Reshaping a minibinder against an MmcQ/YjbR family protein

A tryptophan, able both to pack against hydrocarbon and to donate a hydrogen bond, stood out in the site chosen on this MmcQ/YjbR family DNA-binding protein from Actinomycetes. Every structure and binding outcome described here was predicted by computer, not measured.

The target sequence was: MSGTSWGDRPSYKVRGKAFVIYREPRPDADDEATGERMDDVVVFSTPDDETKRALIESDGPWFTTPHFDGYRAVLLRLRNLGAVTRDELAEVVTDAWLARAPERLAKEFLAEGSGG

The starting minibinder, 63 residues long, was: MSFFELFRSLTGETLEDYELLLRFFLAFLSEPSDDSSPSERKAQFLRFVREFMREKGIEEEEQ

That tryptophan, W97, met L29 of the binder's second helix. Along the same helix, L26 lay against the target's Y12, F19, V20 and V93, F25 against its A90 and V93, and Y18 against its L81, G82, R86 and L89. The binder's first and third helices made flanking contacts. All swaps were in the binder, and each mutant was built from, and compared with, the best design so far.

The first mutant, F4L with E31R, ranked about level with the start. Leucine only grazed the target's A90 and T94, much as phenylalanine had grazed A90, and position 31 had no stable partner with either charge.

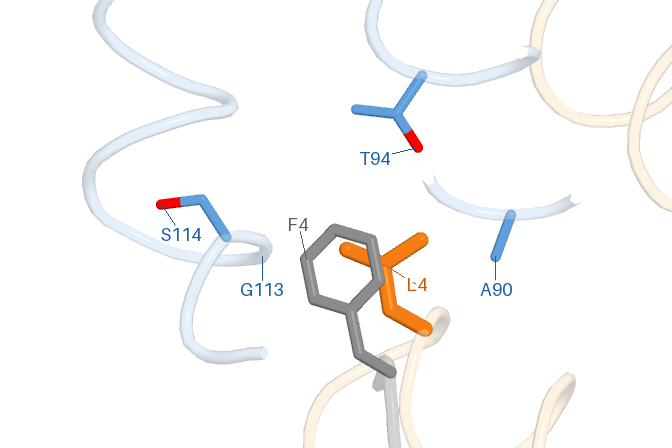
F4L is shown with the target's A90 and T94, the old side chain in gray, the new one in orange and the target in blue. Dashes in these pictures mark polar contacts in a single prediction; the text goes by what most predictions agree on, which may be fewer bonds.

Combining F3Y, A27D, E31S and P38A left computed binding essentially unchanged. Alanine gave up the proline's packing on the target's E108 and F109, while the other swapped positions stayed largely out of contact. The binder's L22, F52 and M53 found new contacts, perhaps offsetting the loss.

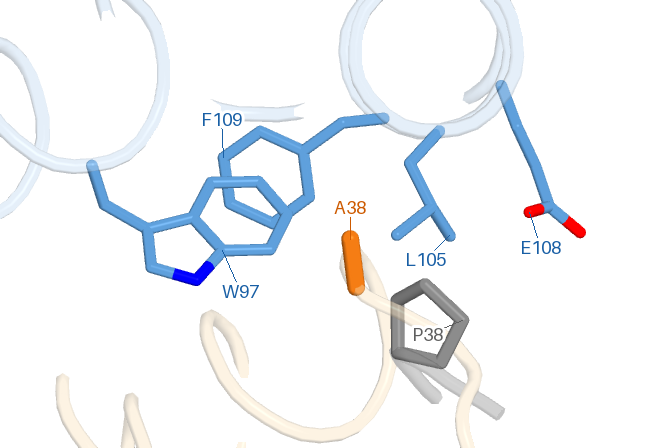
P38A is shown with the target's W97, L105, E108 and F109.

F4R, T11P, L20I and A27D together also made little difference to the ranking. Isoleucine took over leucine's contact with the target's W6, a conservative exchange, and the other new side chains merely brushed the surface.

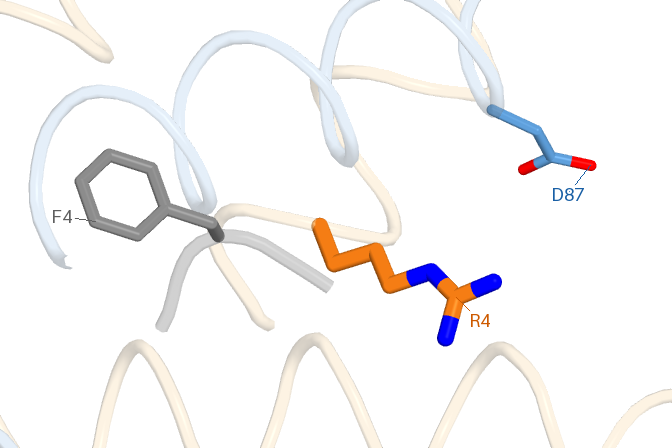
F4R is shown with the target's D87, the old binder laid onto the new pose.

With F4R and S39E, the modelled interaction was about as strong as before. Arginine rested on the target's T94, but position 39 lost its hydrogen bond and packing with the target's E112, plausibly because two carboxylates repel. The starting design remained the best design so far.

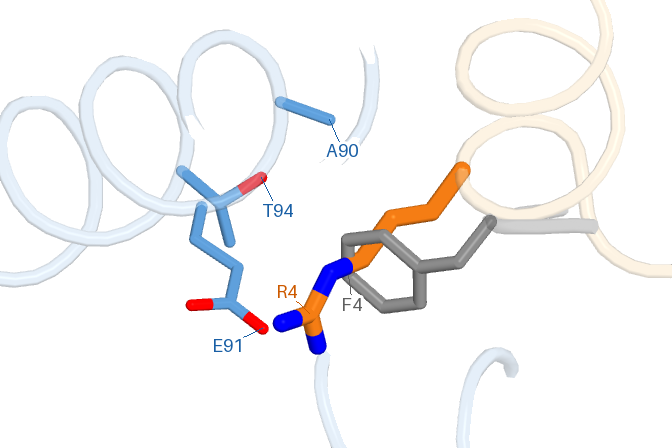
F4R is shown with the target's A90, E91 and T94.

The mutant carrying F4T, Y18S, F25K and R41M was a poorer predicted binder, and could not be placed reliably on the target. The binder's Y18 had both packed and hydrogen-bonded to the backbone of the target's V84, T85 and R86, a reach that serine lacks. F25K put a charge where a ring had covered the target's nonpolar A90 and V93. Either swap could have been responsible, though neither was tested alone.

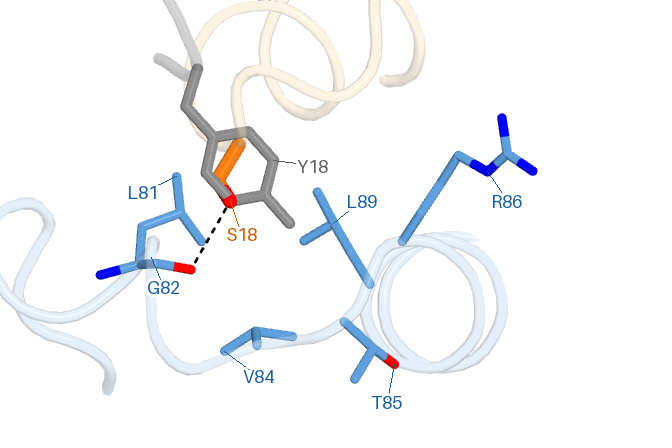
Y18S is shown with the target's L81, G82, V84, T85, R86 and L89.

Computed binding went up with R8L and P32I. Leucine traded a salt bridge with the target's D87 for packing on its R86 and D87, and isoleucine reached the target's L105 where proline had made no lasting contact. Added nonpolar contact may have outweighed the lost ion pair. Both swaps entered the best design so far.

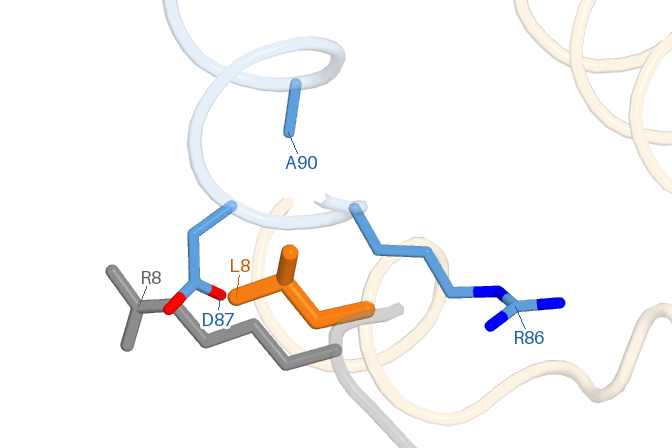
R8L is shown with the target's R86, D87 and A90.

E16D, L26I and A27T produced no real change in predicted binding. The shorter aspartate lost touch with the target's W6, while threonine picked it up. Isoleucine kept the target's Y12, F19 and V20 and exchanged V93 for Y22, suggesting that this patch accepted either aliphatic shape.

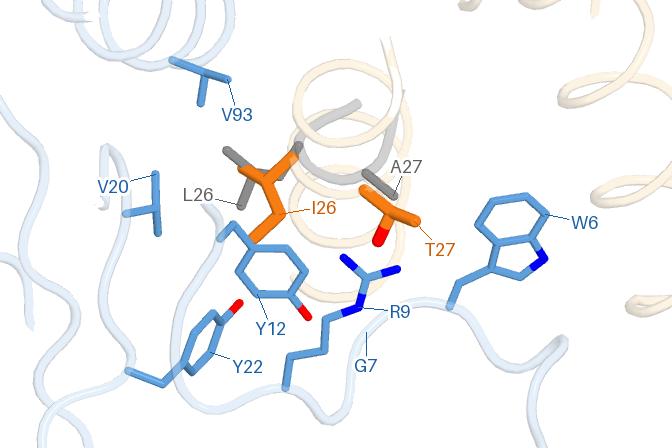
L26I and A27T are shown with the target's W6, Y12, V20, Y22 and V93.

The mutant with F3Y, T11P, G12A and L20A ranked higher, and all its swaps were kept. The contacts offered little explanation: position 3 left the target's F109, position 12 lost a backbone hydrogen bond to its R86, and position 20 still met its W6. The binder's F4 and I32 did gain F109. Proline and alanine may have stiffened the loop after the first helix.

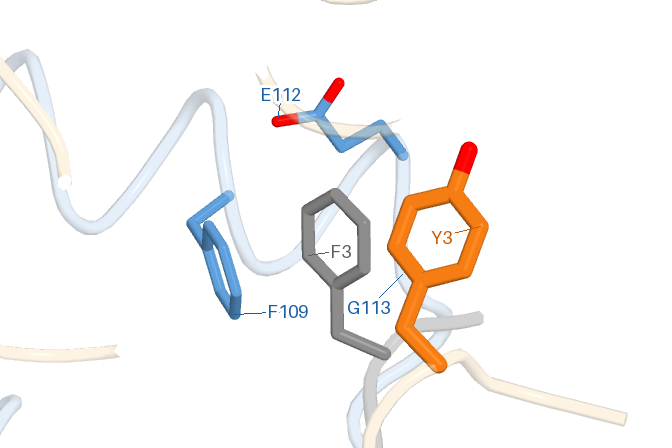
F3Y is shown with the target's F109, E112 and G113.

Predicted binding was stronger again after F4R, L8A and F25M, which were carried forward. Arginine lay along the target's A90 and acidic E91 instead of T94 and F109, and alanine fitted against its D87 in place of a backbone hydrogen bond to R86. Flexible methionine covered the target's L89, A90 and V93, where phenylalanine had by then reached only V93. Since F4R had appeared in mutants that ranked level, the gain may have needed its companions or the earlier changes.

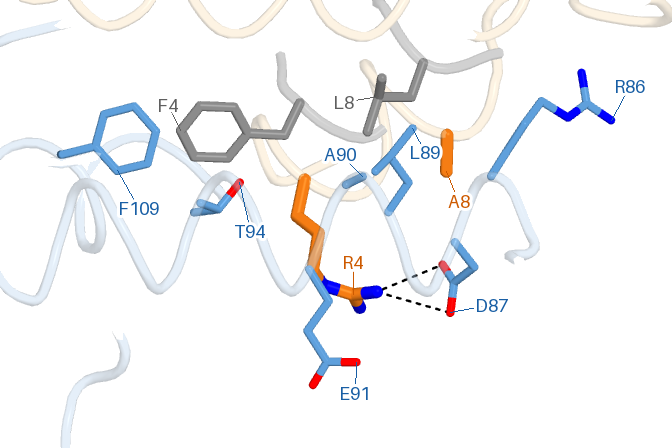
F4R and L8A are shown with the target's R86, D87, A90, E91, T94 and F109.

L10Y with R23L weakened the modelled interaction. Position 10 kept its backbone hydrogen bond to the target's R86. Leucine at 23 still packed on the target's Y22 but could not hydrogen-bond to it as arginine had, a plausible source of the decline.

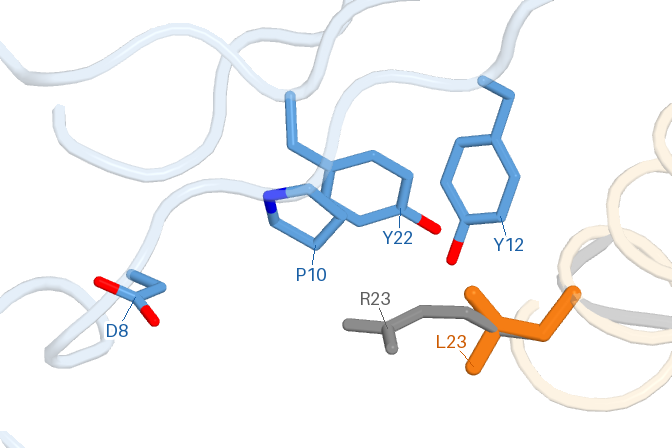
R23L is shown with the target's D8, P10, Y12 and Y22.

Computed binding went down for A27Q, S30V and R41L. Glutamine remained peripheral, and valine improved packing on the target's Y12 and F19. Leucine, however, gave up arginine's salt bridges to the target's E108 and E112. These lost charge pairs, with other contacts lost nearby, probably cost more than valine added.

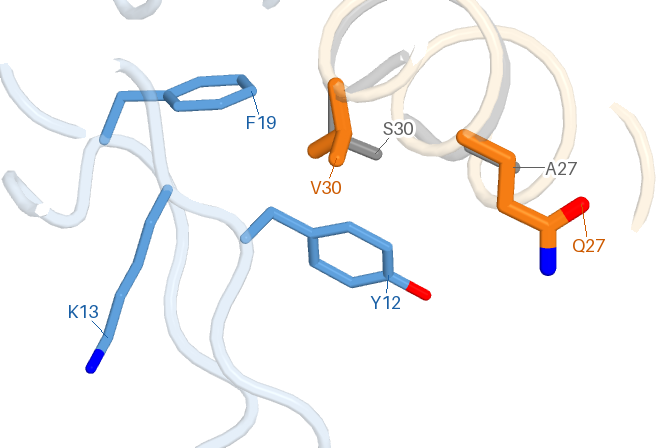
S30V and A27Q are shown with the target's Y12, K13 and F19.

M1H, L10V and L26F gave a far poorer predicted binder. Positions 1 and 10 lost backbone hydrogen bonds to the target's G113 and R86, respectively. Phenylalanine reached the target's Y22, F44 and V93 but left F19, and the binder's M25 came off the target's L89. The larger ring may have displaced the helix, although its effect could not be separated from those of the other swaps.

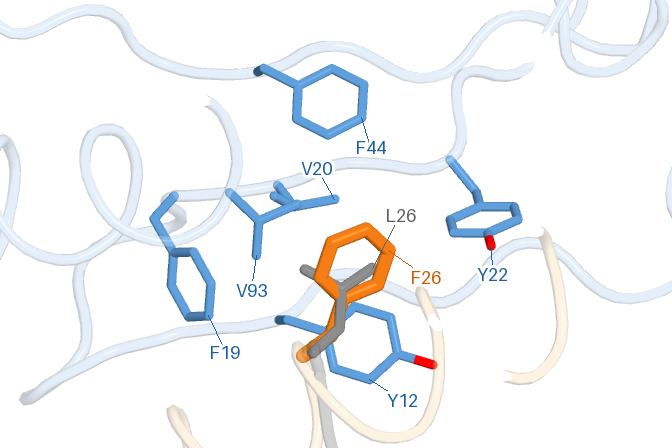
L26F is shown with the target's Y12, F19, V20, Y22, F44 and V93.

The mutant with R4I, L10M and Y18V ranked lower. Isoleucine touched the target's A90 and T94 but no longer its E91, and methionine preserved the backbone bond to its R86. Valine held the target's L81 but lost R86. As with the earlier serine, a small side chain at 18 seemed unable to span the tyrosine's patch.

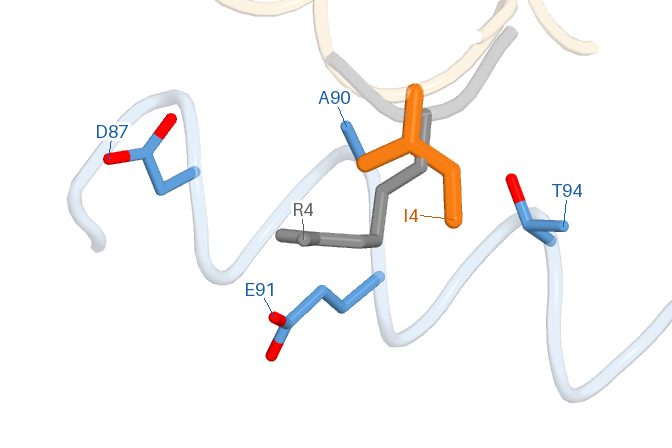
R4I is shown with the target's D87, A90, E91 and T94.

A27R and F52Y strengthened predicted binding and joined the best design so far. Their own contacts did not show why, as arginine only skimmed the target's Y12 and position 52 still had no steady partner. Elsewhere the binder's R4 gained a salt bridge to the target's D95, and its S30 settled on Y12, so the effect may have been indirect.

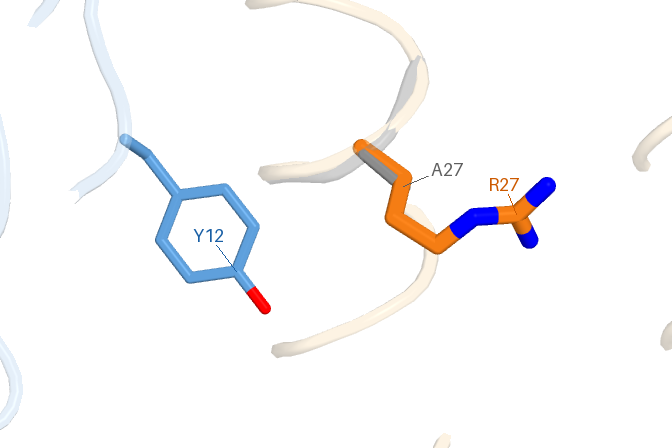
A27R is shown with the target's Y12.

With M1L, Y3D, R4E and L10Y, computed binding fell sharply. The binder's Y3 had by now come to rest on the target's F109 and E112, and its R4 on A90, E91 and D95. All these contacts vanished, while position 10 kept its backbone bond. Placing negative charges opposite an acidic surface probably drove the start of the first helix away.

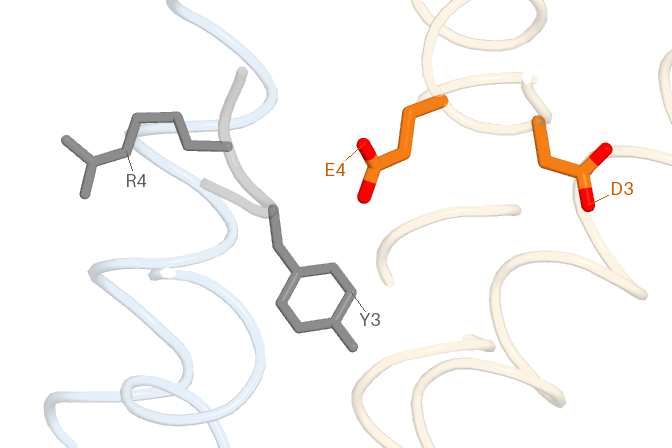
R4E and Y3D are shown with the old binder laid onto the new pose and no target residue close enough to draw.

S9A with Q44I made a better predicted binder, and both swaps were retained. Position 9 still only grazed the target's R86, and position 44 made no stable contact, so any benefit was probably indirect, perhaps through alanine's preference for helices. The binder's R4 switched its salt bridge from the target's D95 to E91, and its S33 gained packing on V14 and a hydrogen bond to W97.

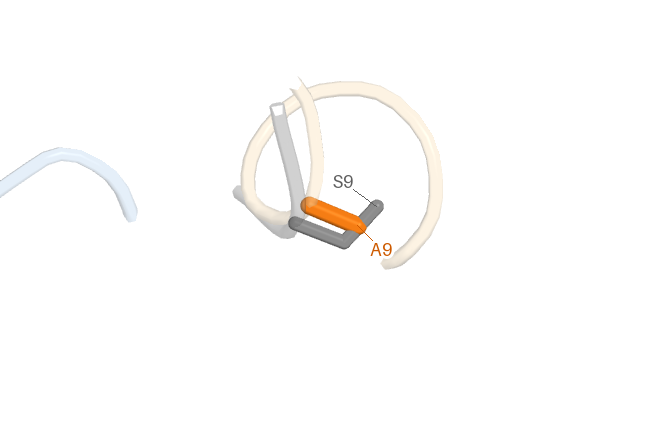
S9A is shown with no target residue close enough to draw.

K42R and G57A left the ranking about where it was and were not kept. Neither position, both in the third helix, engaged the target before or after the swaps.

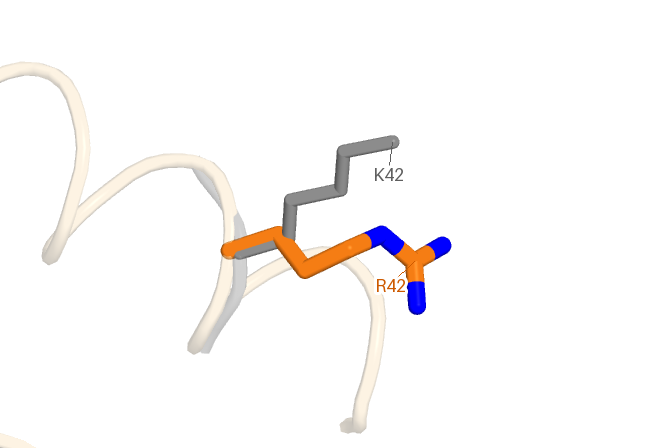
K42R is shown with no target residue close enough to draw.

The best design overall was therefore the one completed by S9A and Q44I. It ranked far higher than the start, and its interface was predicted with confidence.

Its sequence was: MSYRELFAALPAETLEDYEALLRFMLRFLSEISDDSSPSERKAIFLRFVREYMREKGIEEEEQ

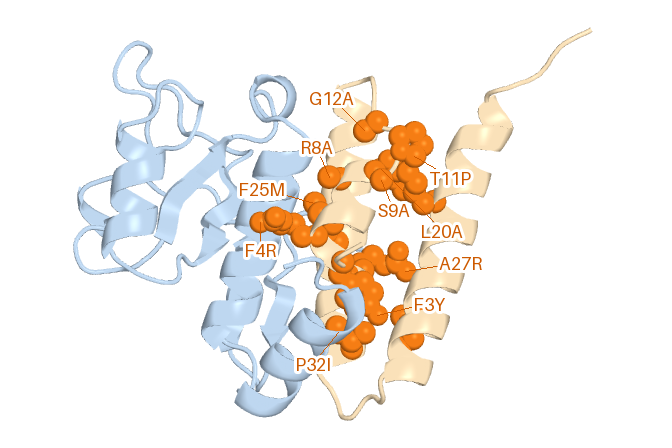
The final complex is shown with the target in pale blue, the binder in pale orange and the side chains that differ from the start as orange spheres.

The predictions favored a largely nonpolar face on the binder's second helix. It had a large aromatic at 18 against the target's L81 and R86, leucine at 22 against its F44, L81 and L89, and methionine at 25 over its L89, A90 and V93. Leucine or isoleucine suited position 26, on the target's Y12, F19 and V20. The binder's L29 and I32 covered the target's W97 and F109, while S33 and the backbone of L29 hydrogen-bonded to W97.

Around this core, the predictions favored arginines at binder positions 4 and 41, facing the target's E91 and its E108 and E112, and another at 23 beside its Y22. An aromatic at 3 lay on the target's F109, while alanines at 8 and 12 and the backbone at 10 fitted around its R86.

Because swaps always came in groups, the warnings were inferences. The predictions argued against acidic residues at binder positions 3 and 4, small side chains at 18, lysine at 25, phenylalanine at 26 and leucine in place of R23 or R41. Every mutant that replaced L10 also ranked lower, so they favored leaving that leucine alone.